Substitutions in a nanobody against bacterial CTP synthase

The starting design is a nanobody of 113 residues, modelled against a bacterial CTP synthase sequence, possibly a single domain, at a site made mostly of loops. These structures and outcomes all come from computation, and none has been tested experimentally.

Target sequence: MKKVALIAEYDPSFEPHVATERALRHSADGAGLEIKGDWISTEDLGPELYSEYQGLWIGPGSPYRNMRKTLEVIRYARENDVPLLGTCGGFQHVILEIARNMLGFKEAEHAEYDPYASDLFISELACSLAGREMALSLTQGSRAAALYGSTRTTERYYCNFGVNPAYVEELKKAPIRVSGSDAEGEIRVVEIPAHRFFIATLFVPQARSTRSCPHPLVDGFVKAVSAPLTRFS

Starting nanobody: DVQLVESGGGLVQPGGSLRLSCAASESDIGLYLMAWYRQGPGEQRELVAVIFVAGKTRYADSVKGRFTISRDNAKNMVYLLMSNLRPEDTAVYYCNRDDNDPWGQGTQVTVSS

This is the structural model for those sequences.
């Protein structure tokens, strides 16, 4: 039985967290796979996680209680070919990890934690997306577009923070693929093409998942978690 | 900007071995995963081997057990040791960090009796 770490400060009254549990079940059941998801607080992250869990889902919600440990886990997944799905706050922290560890912005920061930091890679959105469904474009040939079977989709957001436009050109220097953007060109999906699965979205794909129609990003994540370690998918 | 120059290709008999090299200039390749790709005649380019920052490796099923990817970060070099070569391994071989990067000229490997 494969195990997925669901990383966030679990709150059963927070709809995106409940949707995370349901979406994992929808995709596992739809694929006939036995997968267990365990919520792990960011305060409880440690190296034992890497031998116990075959996939890492950096969940919705921010601020996290321990951003430093969360970034360390994201880095581990990136550097060790461990399947990772980052959603909402998870996307925001994937961006911070890349900024700090691949681009050299050691003080890259999230405005919710410190609005006065010098390098705010994650800042408040000009217009809140919380509670909205918005269209976006997916890059043709990307892993995300392949999973959706389309270069267009509509997704639900729950967040007030996103990529600071001032740093978009810097982020494009990292060897990551911006595979999803909104109509204004704002970054909504990033991925690492050679990785088994490393995709982060500002939106909350689990919110659209149902038993009869599991979300394709979650399907892709579940398949990567279950695949033999030596196969390209 | 990273420039990647492939070398070490050539003509070899079936069952033979070759070692491909990829020299990176002006970049710390230790920060990135590195990969080898190949493109055979009339075929699409395919991922052959990946080495991740922490040293984990992954291979295409068609080459597993015969090819070994490695790197020397101090020299900014990536290698592909190919053994027990088969005619179907004939291709132009490329190294890259990300399949979105501009492709170099590659190095030709030809396996024929």

Numbering runs sequentially along each chain, without an antibody scheme. In the binder's CDR2 loop, Arg58 forms a salt bridge with target Asp81, Phe52 rests against target Asp81 and His195, and Val53 and Ala54 meet target Glu79. Tyr32 of CDR1 lies against target Met102 and Pro175, and Asp98 of CDR3 against target Pro193. The framework covers target Thr230 and Phe232.

Every substitution is in the binder. Each mutant is compared with the parent sequence, meaning the best design up to that point.

1. What happens when CDR2 receives p.Phe52Val and p.Lys56Arg? The mutant comes out far behind in the prediction and is dropped. The model cannot place it reliably, so its new contacts are unknown. Valine probably lacks the reach of the ring that lay against target Asp81 and His195. Lys56 only grazed target Asn80, but its replacement may contribute too.

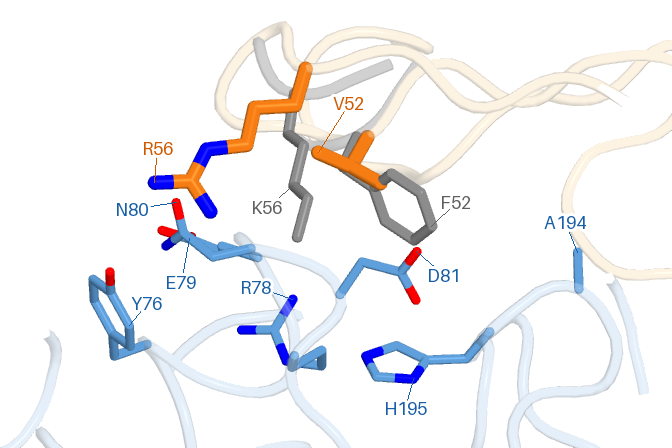
Binder p.Phe52Val and p.Lys56Arg near target Asn80, Asp81 and His195, with old side chains gray, new ones orange and target residues blue. Only one of the repeated predictions is pictured each time, with dashes for its possible hydrogen bonds; a bond that most other predictions lack is treated as absent in the text.

2. How does p.Phe52Lys fare with p.Arg97Ile in CDR3? The pair brings a large predicted loss, and the parent sequence stays. No dependable pose emerges. Lysine might seem a good partner for target Asp81, but like valine it lacks a flat aromatic face to set against target His195. That suggests the ring matters, although Arg97, which brushed target Pro175, changes as well.

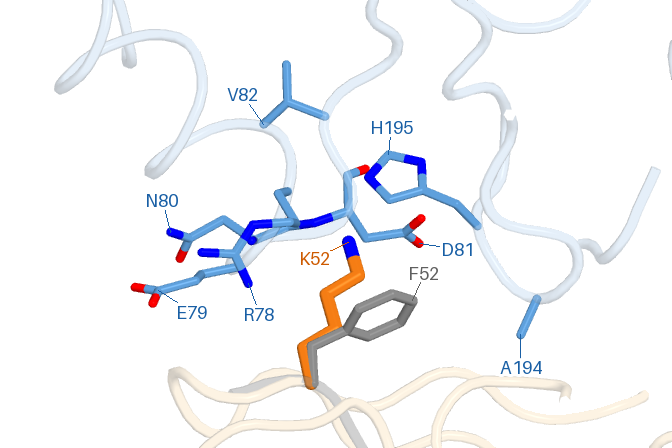
Binder p.Phe52Lys, laid onto the parent's pose, near target Asp81 and His195.

3. What follows from p.Ala54Pro and p.Arg58Ile, both in CDR2? The prediction puts this mutant far behind, and it is discarded. Its placement is uncertain. Ala54 made a backbone hydrogen bond with target Glu79, and proline both restricts the backbone and lacks an amide hydrogen. Isoleucine cannot reproduce Arg58's salt bridge to target Asp81 or its hydrogen bond to the backbone of target Ala194. Either change could be enough.

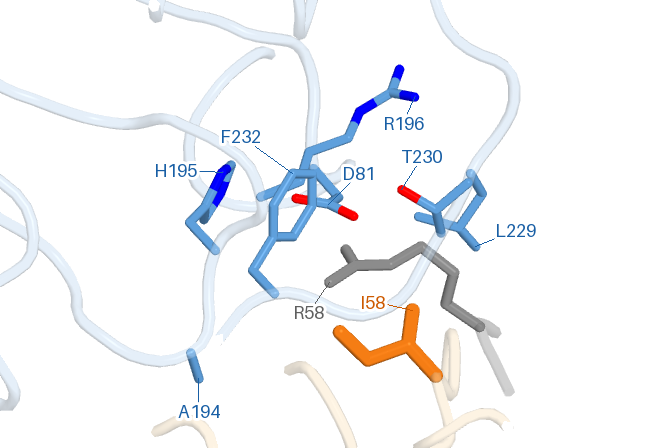
Binder p.Arg58Ile near target Asp81, Ala194 and Arg196.

4. What is the effect of p.Asp28Ile in CDR1 with p.Asp99Gln in CDR3? The result is a predicted gain, and this mutant becomes the parent sequence. Position 28 has no lasting target contact before or after, while position 99 trades a faint touch on target Arg177 for one on target Pro193. Elsewhere, binder Tyr32 gains a hydrogen bond to the backbone of target Met102. The loops may settle differently, but the substituted residues' own contacts do not explain the gain.

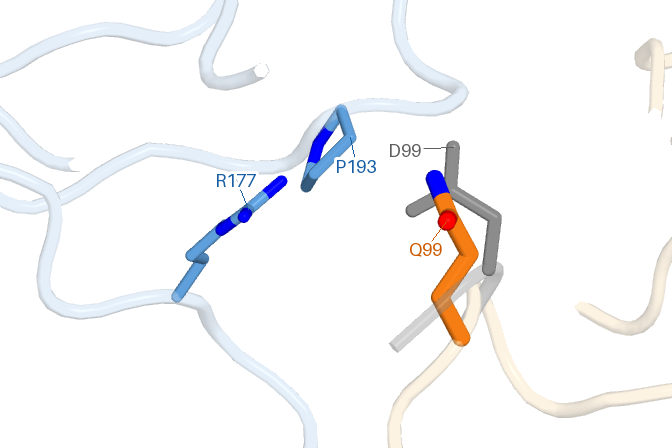
Binder p.Asp99Gln near target Arg177 and Pro193.

5. Where do p.Tyr32Arg in CDR1 and p.Asp98Tyr in CDR3 leave the design? It falls far behind in the prediction, and neither is kept. The model finds no trustworthy arrangement. Tyr32 offered both a hydrogen bond and a ring suited to the nonpolar target Met102 and Pro175, which arginine would match poorly. Asp98 in this parent sits against target Pro193 and Ala194, hydrogen bonding to the latter's backbone, and tyrosine may be too bulky there.

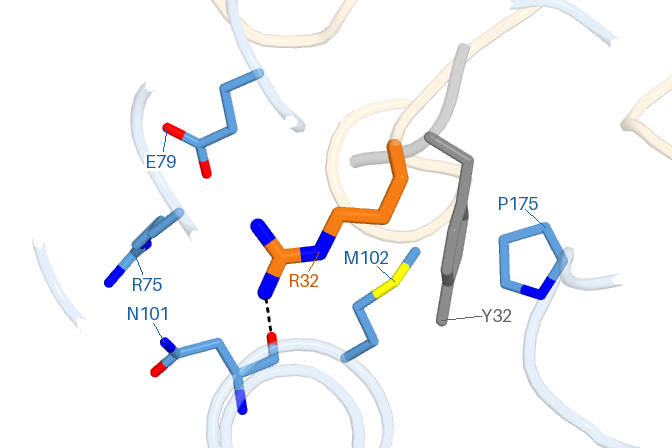
Binder p.Tyr32Arg near target Met102 and Pro175.

6. What do p.Ala54Gln in CDR2 and p.Arg97Glu in CDR3 do together? They produce a large predicted loss and are set aside. The binder's position becomes uncertain. Unlike proline, glutamine leaves the backbone free to bond with target Glu79, so a missing amide hydrogen cannot explain both mutants at position 54. Space may be tight there, or the charge reversal at position 97, near target Pro175, may disturb CDR3.

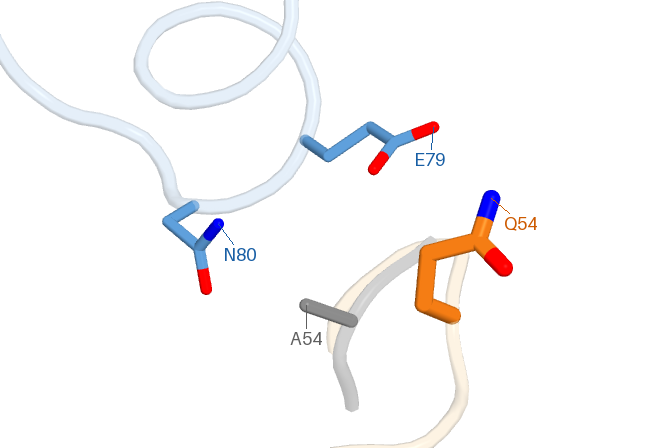
Binder p.Ala54Gln near target Glu79 and Asn80.

7. How does CDR2 respond to p.Val53Thr and p.Arg58Leu? This mutant also comes out far behind in the prediction, leaving the parent sequence in place. It has no reliable pose. Threonine is about the size of the valine that touched target Glu79. Leucine is the more drastic change: it can imitate arginine's hydrocarbon stem, but not its polar bonds to target Asp81 and Ala194, making it the likelier cause.

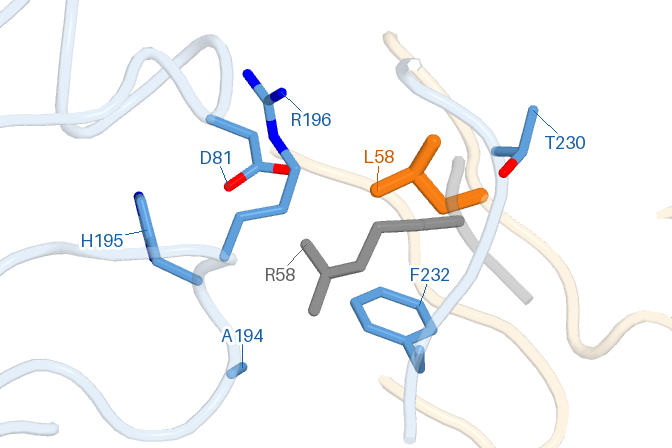
Binder p.Arg58Leu near target Asp81, Ala194 and Thr230.

8. What about p.Tyr32Glu in CDR1 with p.Arg58Lys in CDR2? The predicted loss is large, and the pair is dropped. The complex cannot be modelled with confidence. Lysine keeps the positive charge but lacks the broad guanidinium group that lets arginine bond to target Asp81 and Ala194 at once. However, glutamate also replaces the ring beside target Met102 and Pro175 with a charge, so lysine's own effect remains unknown.

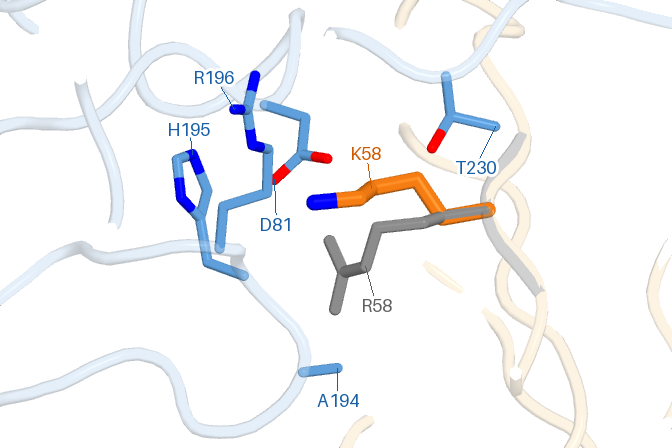
Binder p.Arg58Lys, laid onto the parent's pose, near target Asp81 and Ala194.

9. What comes of p.Tyr59Arg in CDR2 and p.Asp98His in CDR3? The mutant lands far behind in the prediction and is not retained. No clear placement is found. Tyr59 had no consistent target contact, though it could support the binder's fold. Histidine, like tyrosine earlier, puts a ring where the compact Asp98 met target Pro193 and Ala194, so crowding is plausible.

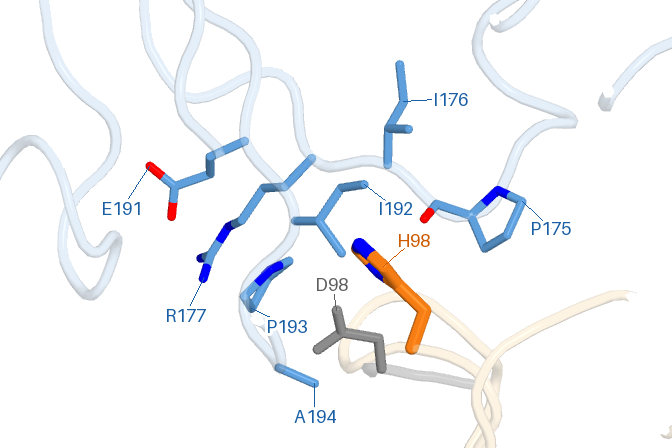
Binder p.Asp98His near target Pro175, Pro193 and Ala194.

10. How do p.Arg58Tyr in CDR2 and p.Asp98Trp in CDR3 compare with the parent sequence? They give a large predicted loss, so the parent stands. The pose is again unresolved. Tyrosine cannot form a salt bridge with target Asp81, and tryptophan brings a still larger ring to the spot beside target Pro193. Both residues being replaced also bonded to the backbone of target Ala194.

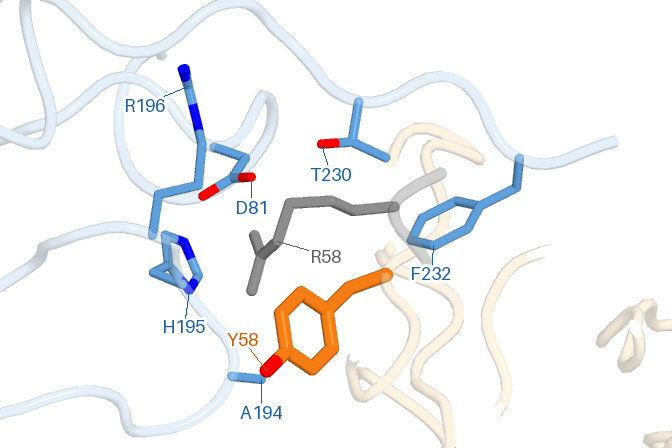
Binder p.Arg58Tyr near target Asp81, Ala194 and Arg196.

11. What happens when CDR3 takes p.Asp98Ser and p.Gln99Glu? The mutant comes out ahead in the prediction and becomes the parent sequence. Glu99 forms a salt bridge with target Arg177, where glutamine only skimmed target Pro193. Ser98 gives up aspartate's contacts with target Pro193 and Ala194 and rests against target Pro175.

Binder Lys56 loses its contact with target Asn80, and binder Asn100 leaves target Pro175, hydrogen bonding instead to the backbone of target Ile176. A small residue at 98 may let the loop shift so that the charges pair, but neither substitution is tested alone.

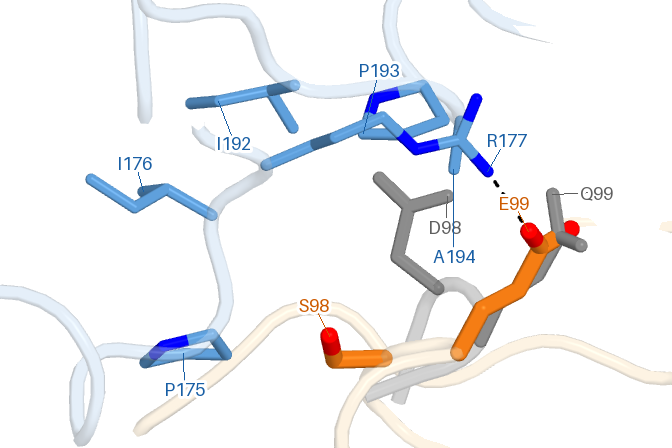
Binder p.Asp98Ser and p.Gln99Glu near target Pro175, Arg177 and Pro193.

12. What do p.Glu99Asp and p.Asn100Asp do in the same loop? The outcome is a predicted loss, and the parent sequence is kept. Asp99 retains the salt bridge with target Arg177 and touches target Pro193. Asp100 also pairs with that arginine, but Asn100's hydrogen bond to the backbone of target Ile176 disappears. Neighbouring acids competing for the same partner may not repay that lost bond, and the shorter side chain at 99 may fit less well.

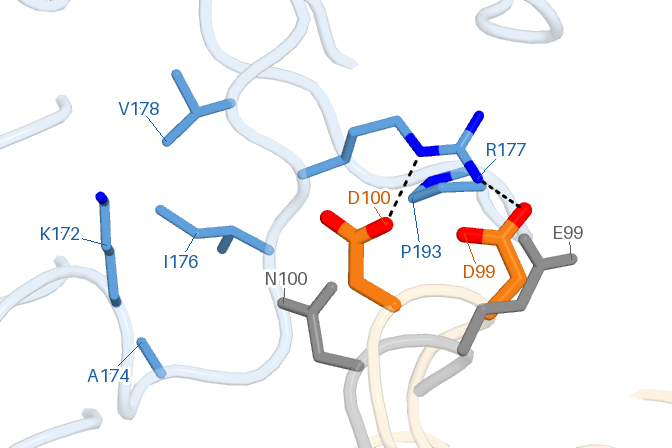
Binder p.Glu99Asp and p.Asn100Asp near target Ile176, Arg177 and Pro193.

13. What results from p.Val53Ile and p.Arg58Asp in CDR2? The prediction places the mutant far behind, and it is discarded. It cannot be positioned dependably. Isoleucine adds only a little bulk beside target Glu79. Aspartate would set a negative charge near target Asp81, and is probably too short to reach the backbones of target Ala194 and Arg231, both bonded by Arg58 in this parent.

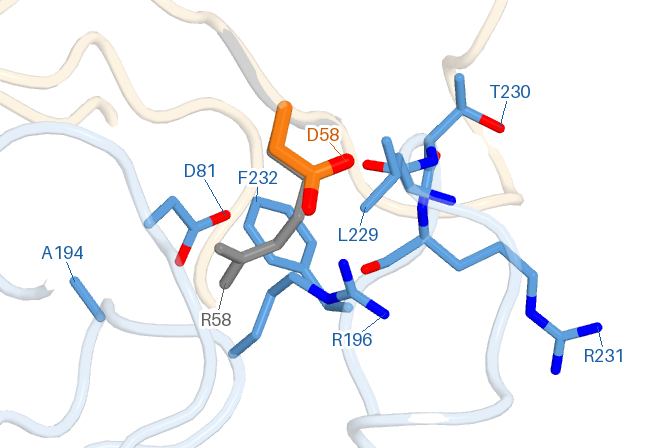
Binder p.Arg58Asp, laid onto the parent's pose, near target Asp81, Ala194 and Arg231.

14. How does the design fare with p.Val53Tyr and p.Lys56Gly in CDR2? It takes a large predicted loss, and neither substitution is carried forward. Here the pose is still defined: Tyr53 touches target Glu79 as valine did, Gly56 lacks lysine's light contacts with target Asn80 and Asp81, and binder Glu99 nestles against target Arg177. These modest changes do not explain so large a loss. Glycine may loosen the loop, or removing a positive charge beside an acidic patch may be costly.

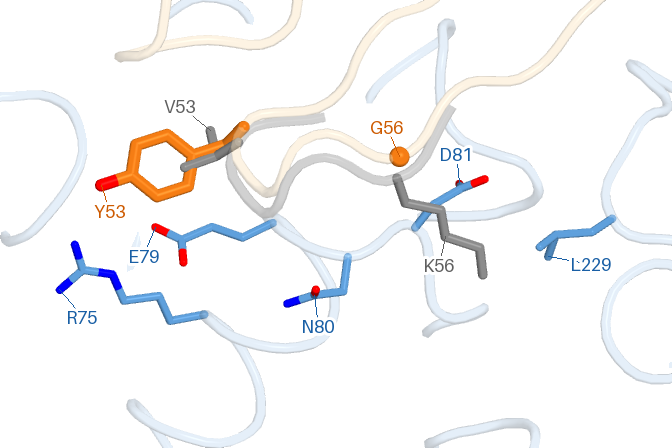
Binder p.Val53Tyr and p.Lys56Gly near target Glu79, Asn80 and Asp81.

The best design is mutant 11, which differs from the start by p.Asp28Ile, p.Asp98Ser and p.Asp99Glu. It comes out far ahead of the starting design in the prediction, with moderate confidence in its interface.

Final nanobody: DVQLVESGGGLVQPGGSLRLSCAASESIIGLYLMAWYRQGPGEQRELVAVIFVAGKTRYADSVKGRFTISRDNAKNMVYLLMSNLRPEDTAVYYCNRSENDPWGQGTQVTVSS

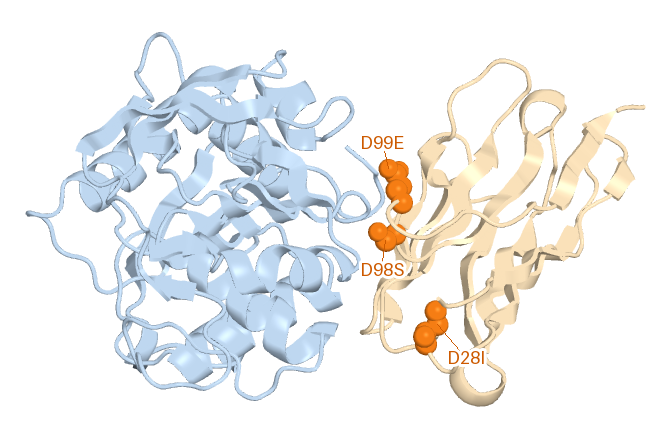
The whole final complex, with the target pale blue, the binder pale orange and side chains that differ from the start as orange spheres.

Because substitutions always came in pairs, what this target wants at any single position is an inference. The predictions favor arginine at binder position 58, pairing with target Asp81 and bonding to the target backbone at Ala194 and Arg231. They favor aromatic residues at 52, against target His195, and at 32, against target Met102 and Pro175. In CDR3 they favor a small residue at 98, glutamate at 99 for target Arg177, and asparagine at 100 for the backbone of target Ile176.

The remaining support comes from binder positions that were never varied: nonpolar Leu33, Leu47, Val50 and Ala60 cover target Ala194 and Phe232 between them, Asp61 pairs with target Arg231, and Lys64 bonds to target Thr230. The predictions favor keeping Val53 and Ala54 beside target Glu79, along with Lys56 and Arg97. They disfavor replacing Arg58, trading the rings at 32 or 52 for charged or smaller side chains, placing a ring at 98, and putting aspartates at both 99 and 100.